The binder covers a mostly helical surface of a DUF4145 domain-containing protein from Candidatus Berkelbacteria, where glutamines and asparagines lie among charged side chains and a few hydrophobic ones. The binder is an antibody Fv. All complexes here are modeled, and all binding outcomes are predictions drawn from them, not measurements.

Target sequence: MKKKSREIEVFDMIVGGIGRIFSRPFQKIFSSGKKISWQEVEDEFRRLDGIMRLGGEAHFRQAVIEADNFLDKVLKSRGALGKTLGERLKNIEKKFNQVGYQSAWNGHKLRNRIVHEHQFELLSREAQKALSNLKNAIKDLV

Starting binder: VH: EVQLQQSGPELVKPGASVKISCKASGYTSTGHFINWVKQSHGKSLEWIGNINRYRGRTSYNQKFKGKATLTVDKSSTTAYMELRSLTSEDSAVYYCTRVEIGELYPAYWGQGTTLTVSS VL: DIVMTQSHKFMSTSVGDRVSITCKASQDVSFFLAWYQQKPGQSPKLLIYSADTRATGVPDRFTGSGSGTDFTFTISSVQAEDLAVYYCQQLYSDTTTFGGGTKLEIK

Predicted starting complex, target first:
């Protein structure tokens, strides 16, 4: 079981990944009872870091959006209720420590700017900070 | 503009207890966590703990467990810190701080409450 | 606990000088680092957060840099009103910790 296959998989996702993610109409299946393992978290963090290493604004946007999506997956796996990630954060606040909760909101705010502000330019350092915040929130929940 | 108003200075004898209050004004709908910080004369700042003002959940610096008790009055949103079994080592300025939702770093600090423990 | 070390307890400088204050974390704290100014008799004031972002209303002469374990706070041209103690704080762990402070004295 080698980490290099994930780097190749990350490259393939970047070439077409953002479009594929946004073109998905719905995730029909939601499993709030399925726990996310530490190994799954580490694998996802390595994949996201790989996207960041490719460089360029498109990859920075992809990494932040996908980290936000993974946070939402973890929230659902912990039984968080709500129609949006923000609602799920409020619903599950008691399971966070202060740093984790505030990190989740901080990272999610940048993701919202990325998707809603058409002229927003995302710099590497801003993406790194958002990614660090989203990772910190995810670790607080697992 | 948000202001955190702390109760006034306290002069107490060793062995007593004191309860310091922290009340927000002008901005009451944000920030779920109130943090408390100790500053002894000529020394750095030490984090004591925090309290989630809606849930009442606390987290303490291990150094202050048994010394400090954090509570909140949910009806008035006033936070309290009780310090018990006071000694001269507890003489300090105590601050409350508030972190805005979606921010990690306290932008709002109370004016400080000076505690003097003297025999 | 994560230990935050400011290697200089005191620094003496003159108006117009460039001064840099360092802060070292005992373990990787990523970008979760803030700088505060505390003038005599006042509460701490947040100047820099997330290692390098100025808080609202903070003059451009105050900058921060670094990530991980090594952080620097710089005043590009010191002013008389910059007489204060400067503290770093990590907010990576739930047990947040402060540096010992660096007192800036103006000649």
């Amino acid at each position: 079981m080698k980490k290099k296959s994930r780097e190749i998989e990350v490259f393939d996702m970047i070439v077409g990944g953002i479009g594929r993610i946004f073109s998905r109409p719905f995730q029909k299946i939601f499993s709030s009872g399925k726990k996310i393992s530490w190994q799954e978290v580490e694998d996802e963090f390595r994949r996201l870091d790989g996207i960041m290493r490719l460089g360029g604004e498109a990859h920075f946007r992809q990494a932040v959006i996908e980290a936000d999506n993974f946070l939402d997956k973890v929230l659902k796996s912990r039984g968080a209720l709500g129609k949006t990630l923000g609602e799920r954060l409020k619903n599950i606040e008691k399971k966070f420590n202060q740093v984790g909760y505030q990190s989740a909101w901080n990272g999610h705010k940048l993701r919202n700017r990325i998707v809603h502000e058409h002229q927003f330019e995302l710099l590497s350092r801003e993406a790194q900070k958002a990614l660090s915040n989203l990772k910190n929130a995810i670790k607080d929940l697992v | 503009e948000v202001q955190l108003q702390q109760s006034g200075p306290e002069l107490v004898k060793p062995g007593a207890s004191v309860k310091i209050s922290c009340k927000a004004s002008g901005y009451t709908s944000t920030g779920h966590f109130i943090n408390w910080v100790k500053q002894s004369h000529g020394k750095s700042l030490e984090w004591i703990g925090n309290i989630n003002r809606y849930r009442g959940r606390t987290s303490y610096n291990q150094k202050f467990k048994g010394k400090a008790t954090l509570t909140v009055d949910k009806s008035s949103t006033t936070a309290y810190m009780e310090l018990r079994s006071l000694t001269s080592e507890d003489s300090a300025v105590y601050y409350c701080t508030r972190v805005e939702i979606g921010e990690l770093y306290p932008a709002y600090w109370g004016q400080g409450t000076t505690l003097t423990v003297s025999s | 606990d994560i230990v935050m070390t400011q290697s200089h307890k005191f620094m003496s400088t003159s108006v117009g000088d460039r001064v840099s204050i360092t802060c070292k974390a005992s373990q990787d704290v990523s970008f979760f680092l803030a700088w505060y100014q505390q003038k005599p008799g006042q509460s701490p004031k947040l100047l820099i957060y997330s290692a390098d972002t100025r808080a609202t209303g903070v003059p451009d002469r105050f900058t921060g840099s670094g990530s991980g374990t090594d952080f620097t706070f710089t005043i590009s041209s010191v002013q008389a009103e910059d007489l204060a103690v400067y503290y770093c704080q990590q907010l990576y762990s739930d047990t947040t910790t402060f540096g010992g402070g660096t007192k800036l004295e103006i000649k």

Numbering is sequential along each chain. Binder residues are marked VH or VL, and unmarked residues belong to the target. Each design is made from and compared with the template, the best design so far.

Is VH G31D/VL L91A worth pursuing for binding? Yes, it is predicted to bind better, and it becomes the template. VH position 31, in CDR-H1, makes no lasting contact before or after, and VL position 91, in CDR-L3, only grazes V99 either way. Elsewhere, VH F33 gains packing against Q102 and several hydrogen bonds rearrange, but the contacts do not clearly explain the gain.

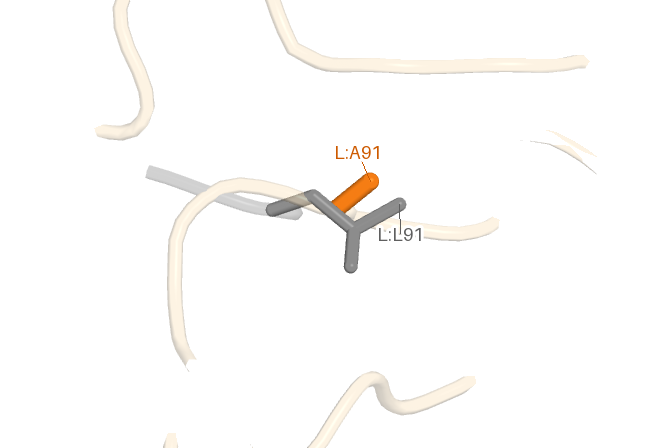
VL L91A, with the old side chain gray and the new one orange; target residues, blue in close-ups, are too distant to appear here. The close-ups each come from a single predicted structure, whose polar contacts are dashed; the text follows the consensus of the predictions, so the two can differ.

Is binding diminished in the VH G102A/VL Y92W design? Yes, predicted binding is greatly diminished. In CDR-H3, the backbone of VH G102 hydrogen-bonds to Q102 and N106, whereas alanine merely brushes W105 and N106, and its neighbors lose backbone bonds too. The CDR-L3 tryptophan rests against N136 and K139, where tyrosine only grazed V99, but this apparently cannot compensate.

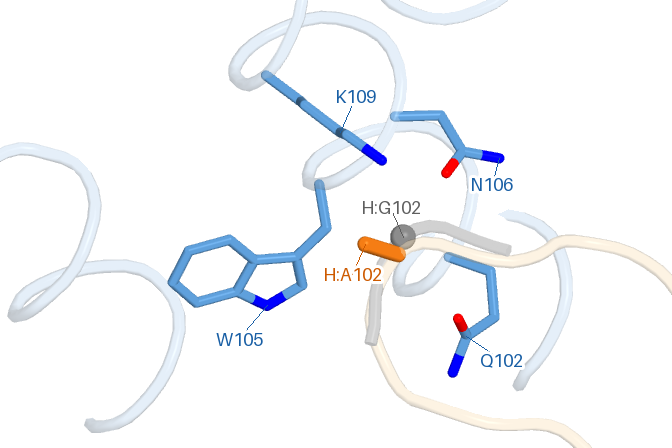
VH G102A with target Q102, W105, N106 and K109.

Does VH R55L/S59R leave binding unchanged? Yes, predicted binding is about the same, and the template stays. In CDR-H2, leucine replaces a salt bridge to E93 with packing, while the new arginine reaches the F96 backbone and lies against Q98, which serine hardly touched. VH R57 picks up a salt bridge to E93, perhaps covering the loss.

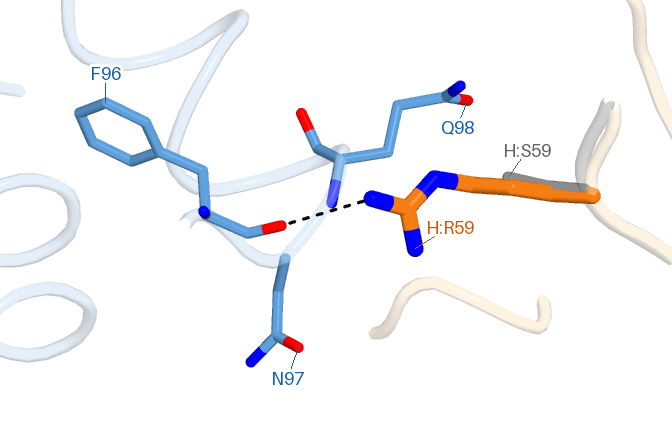
VH S59R with target F96, N97 and Q98, the old binder overlaid on the new pose.

Is VH R57Y/VL S50K a poorer binder than the template? Yes, it is predicted to be far poorer. In the template, VH R57 bonds to the E93 backbone and leans on K94, while VL S50, in CDR-L2, sits against K129 and bonds to it through its backbone. A lysine beside K129 could be repelled, but the design cannot be placed reliably on the target, so its contacts are unknown.

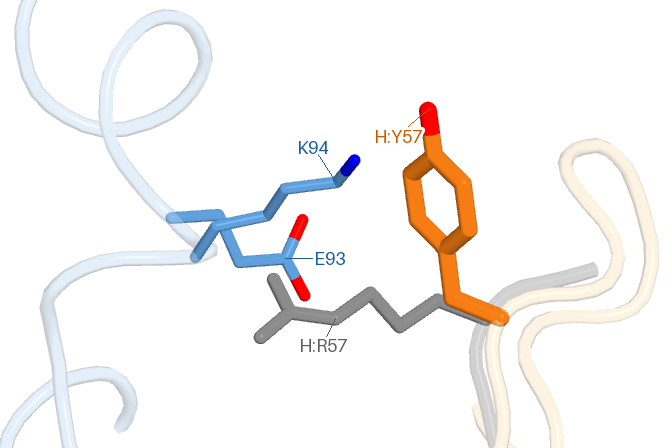
VH R57Y overlaid on the template's pose, with target E93 and K94.

Does VH I101W/VL F31R compromise binding relative to the template? Yes, severely, according to the prediction. VH I101 normally nestles against Y101 and W105, its backbone bonded to K109, and VL F31, in CDR-L1, lies against K129. No dependable binding arrangement emerges for this design. Tryptophan may be too bulky, or arginine may be unwelcome near the positive R125 and K129.

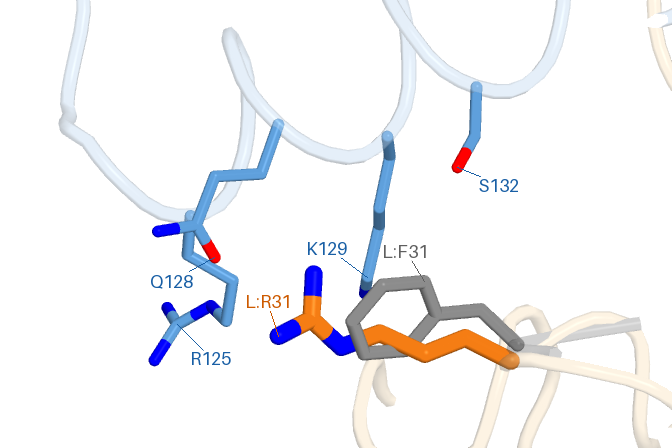
VL F31R overlaid on the template's pose, with target R125, Q128, K129 and S132.

Is VH L104F/VL T96F worth pursuing for binding? No, it is expected to bind worse. In CDR-H3, leucine packs against V99 and Q102, while phenylalanine shifts to Q102, S103 and N106. The CDR-L3 phenylalanine meets V99, where threonine had no stable contact. VH R55 loses its salt bridge to E93 as VH N52 gains a hydrogen bond there, an exchange that may cost more than the added packing returns.

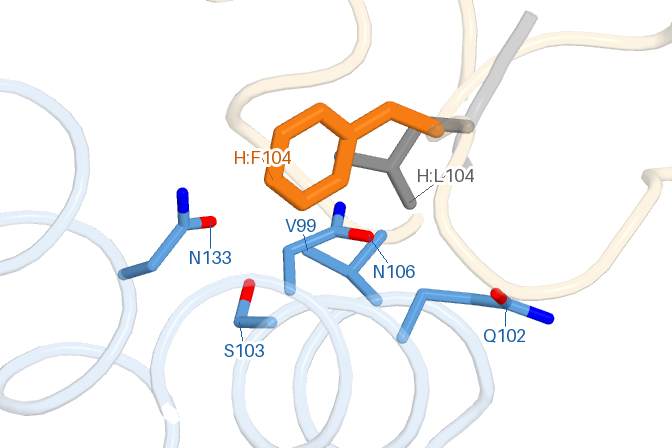
VH L104F with target V99, Q102, S103, N106 and N133.

Is binding diminished in the VH S59T/VL S30Q design? No, predicted binding is enhanced, and both substitutions join the template. The CDR-H2 threonine skims Q98 just as serine did. In CDR-L1, a faint contact with S132 gives way to a hydrogen bond with N136, and VH F33 also gains packing against Y101. Glutamine's longer reach is a plausible cause, though it is not tested alone.

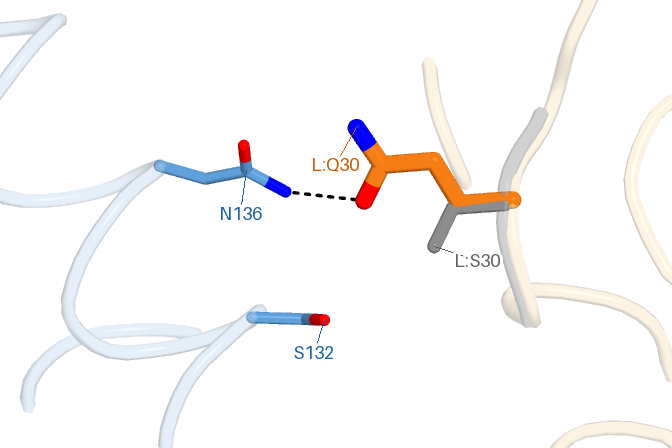
VL S30Q with target S132 and N136.

Does VH R57K/G102L leave binding unchanged? No, predicted binding goes down sharply. Lysine keeps arginine's bond to the F96 backbone and swaps the E93 backbone for that of K94. Leucine keeps glycine's backbone bond to N106 but loses Q102, and VH I101 lets go of K109. As with alanine, a side chain here seems to disturb the fit of CDR-H3.

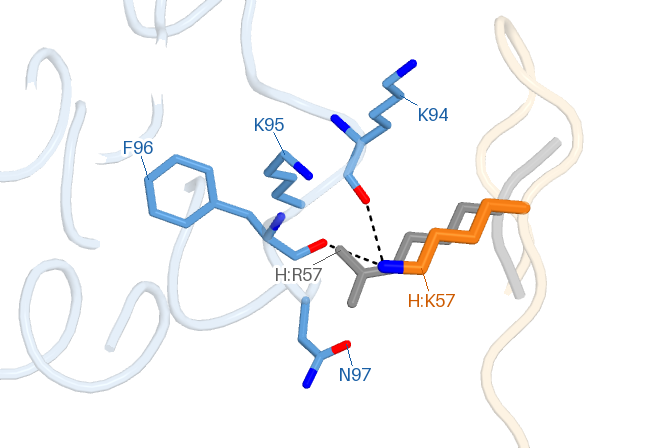
VH R57K with target K94, K95, F96 and N97, the old binder overlaid on the new pose.

Is VH G102N/VL F31L a poorer binder than the template? Yes, far poorer in the prediction. The substitutions replace the glycine bonded to Q102 and N106 and the ring lying against K129. The modeled complex is too uncertain to show new contacts, but the result fits the idea that even a polar side chain lacks room at VH position 102.

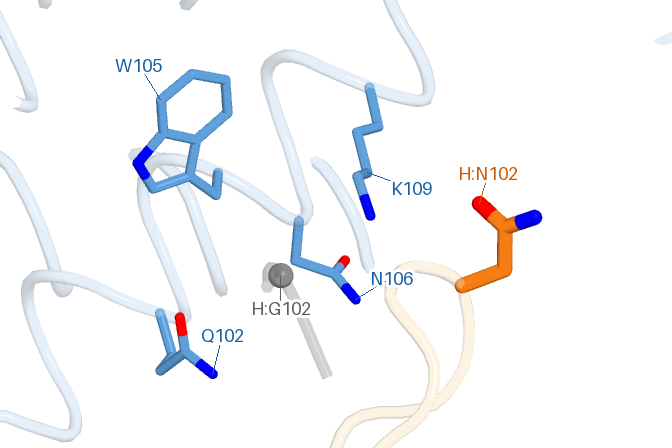
VH G102N overlaid on the template's pose, with target Q102, W105, N106 and K109.

Does VH F33G/VL D52S compromise binding relative to the template? Yes, the predicted loss is large. VH F33, in CDR-H1, packs against Q98, Y101 and Q102, and VL D52, in CDR-L2, forms salt bridges with R125 and K129. Glycine removes the ring and serine the charge. Either could be responsible, and there is no trustworthy model of the new contacts.

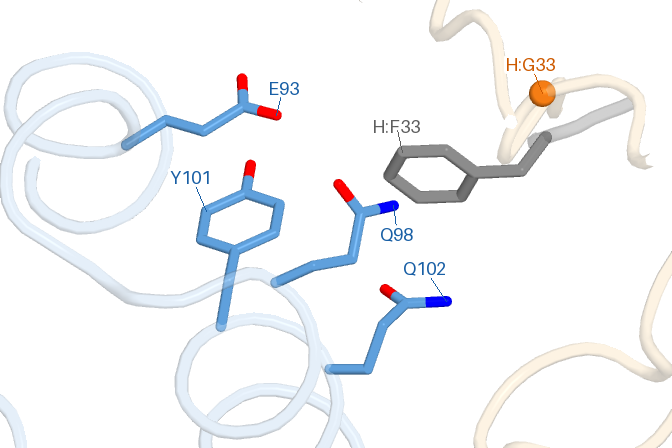
VH F33G overlaid on the template's pose, with target E93, Q98, Y101 and Q102.

Is VH Y54R/L104H worth pursuing for binding? Yes, it is predicted to bind better, and it becomes the template. In CDR-H2, arginine forms a salt bridge with E93, where tyrosine had no consistent partner. Histidine trades leucine's V99 contact for S103, stays against Q102 and hydrogen-bonds to N133. VH F33 loses its packing with Y101, but the charge pairing, the polar ring or both appear to outweigh that.

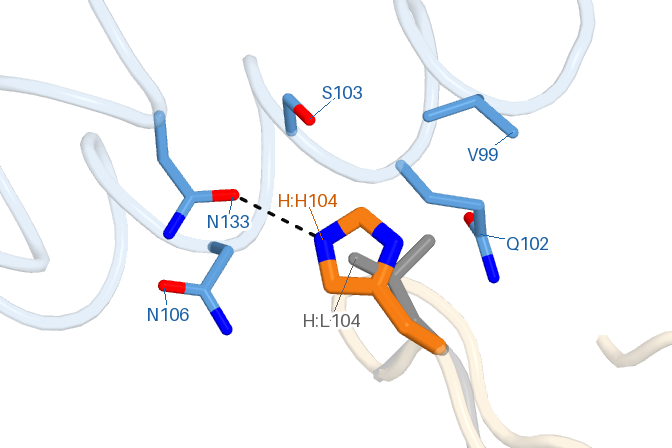
VH L104H with target V99, Q102, S103, N106 and N133.

Is binding diminished in the VH F33I/VL F31G design? Yes, computed binding is much diminished. The VH ring lies against Q98 and Q102 and the VL ring against K129 and S132, but neither replacement holds any contact. The bonds from VH G102 to Q102 and VL Q30 to N136 also vanish, suggesting that one or both rings help seat the surrounding loops.

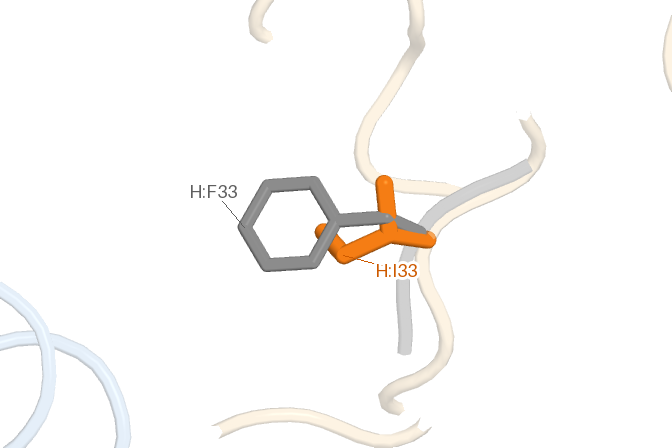
VH F33I, the old binder overlaid on the new pose, with no target residue near enough to draw.

Does VH G102Y/H104Q leave binding unchanged? No, predicted binding falls steeply. Tyrosine packs against W105 but gives up glycine's backbone bonds to Q102 and N106. Glutamine only brushes the residues that histidine engaged, without the bond to N133. Aromatic contact seems a poor trade for these CDR-H3 hydrogen bonds.

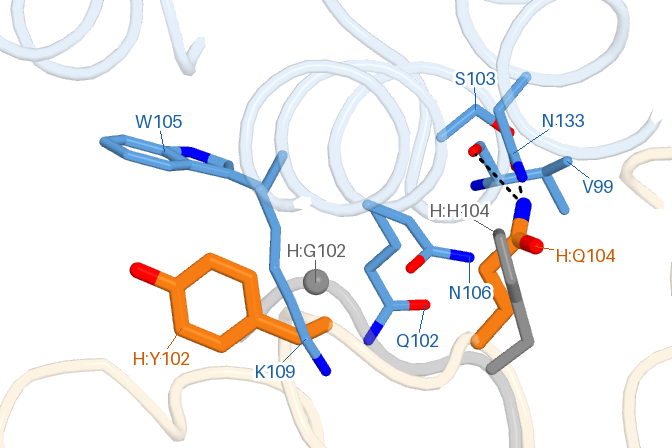
VH G102Y/H104Q with target V99, Q102, S103, W105, N106, K109 and N133.

Is VH R57D/V99Q a poorer binder than the template? No, it is predicted to be roughly equivalent, and the template is kept. Aspartate loses arginine's bond to the F96 backbone and scarcely reaches K94, while the CDR-H3 glutamine grazes Q102 as valine did. Tolerance of this charge reversal suggests that VH R57 is dispensable here, and that the earlier losses involving it may owe more to the accompanying substitutions.

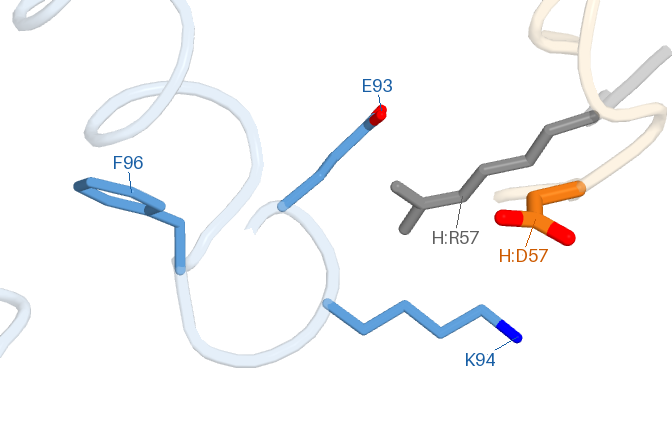
VH R57D with target E93, K94 and F96.

Does VH H104L/VL Q30S compromise binding relative to the template? Yes, predicted binding is weaker. Both positions revert to their starting residues: leucine returns to V99 and Q102 without bonding to N133, and serine skims S132 without bonding to N136. Since VH R54 and VH T59 remain, the histidine, the glutamine or both evidently contribute in their own right.

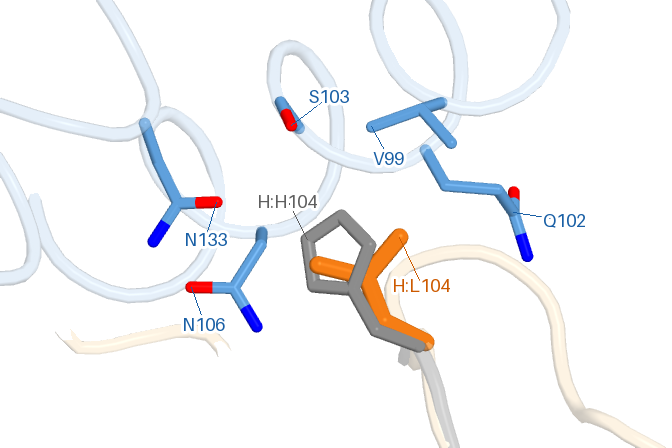
VH H104L with target V99, Q102, S103, N106 and N133.

Is VH F33W/VL D52E worth pursuing for binding? No, it is expected to bind far worse. Tryptophan packs against N97 and Q98 instead of Q98 and Q102, while glutamate preserves the salt bridges to R125 and K129. Some hydrogen bonds form elsewhere, but the links from VH R54 to E93, VL Q30 to N136 and VL T53 to K129 break. Larger side chains may shift the interface even when their chemistry is conserved.

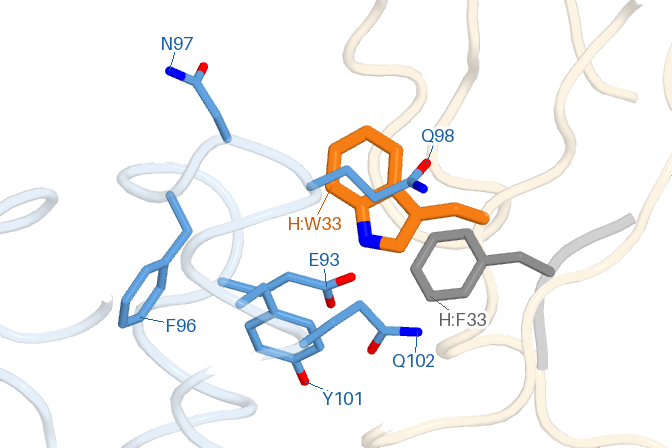
VH F33W with target E93, F96, N97, Q98, Y101 and Q102.

Is binding diminished in the VH R57P/VL A51H design? Yes, it is predicted to be diminished. Proline stays against K94 but loses arginine's bond to the F96 backbone. In CDR-L2, histidine grazes K129 where alanine grazed R125. VH R54, VL Q30 and VL T53 again lose their links to the target, so proline's rigidity or histidine's bulk may displace nearby loops.

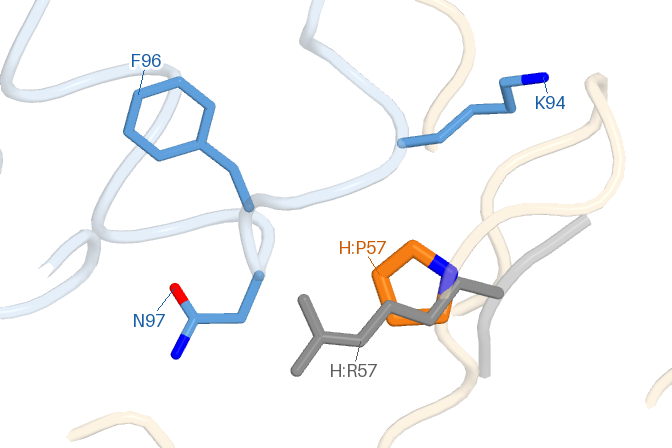
VH R57P with target K94, F96 and N97, the old binder overlaid on the new pose.

The best design overall carries VH G31D/Y54R/S59T/L104H and VL S30Q/L91A. It is predicted to bind far better than the starting binder, and its interface is modeled with confidence.

Final binder: VH: EVQLQQSGPELVKPGASVKISCKASGYTSTDHFINWVKQSHGKSLEWIGNINRRRGRTTYNQKFKGKATLTVDKSSTTAYMELRSLTSEDSAVYYCTRVEIGEHYPAYWGQGTTLTVSS VL: DIVMTQSHKFMSTSVGDRVSITCKASQDVQFFLAWYQQKPGQSPKLLIYSADTRATGVPDRFTGSGSGTDFTFTISSVQAEDLAVYYCQQAYSDTTTFGGGTKLEIK

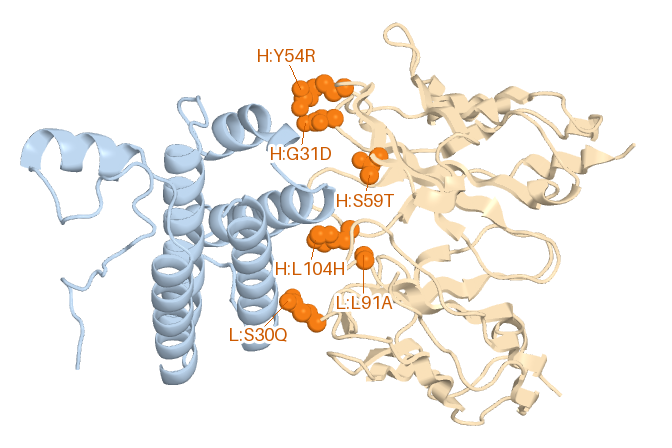
The final complex, with the target pale blue, the binder pale orange and side chains that differ from the start as orange spheres.

What does this target want from a binder? At the center, the predictions favor a close-fitting CDR-H3: glycine at VH 102 for backbone bonds to Q102 and N106, isoleucine at VH 101 against Y101 and W105, and histidine at VH 104 to combine packing with a bond to N133. Around it, they favor phenylalanine at VH 33 against Q98 and Q102, phenylalanine at VL 31 against K129 and S132, and glutamine at VL 30 to reach N136. Complementary charges complete the site, with arginines at VH 54 and VH 55 facing E93 and aspartate at VL 52 facing R125 and K129.

The predictions disfavor adding a side chain at VH 102, replacing either phenylalanine, enlarging VH I101, changing VL D52 or placing positive charge near K129. Because the substitutions come in pairs, each of these single-position preferences remains an inference.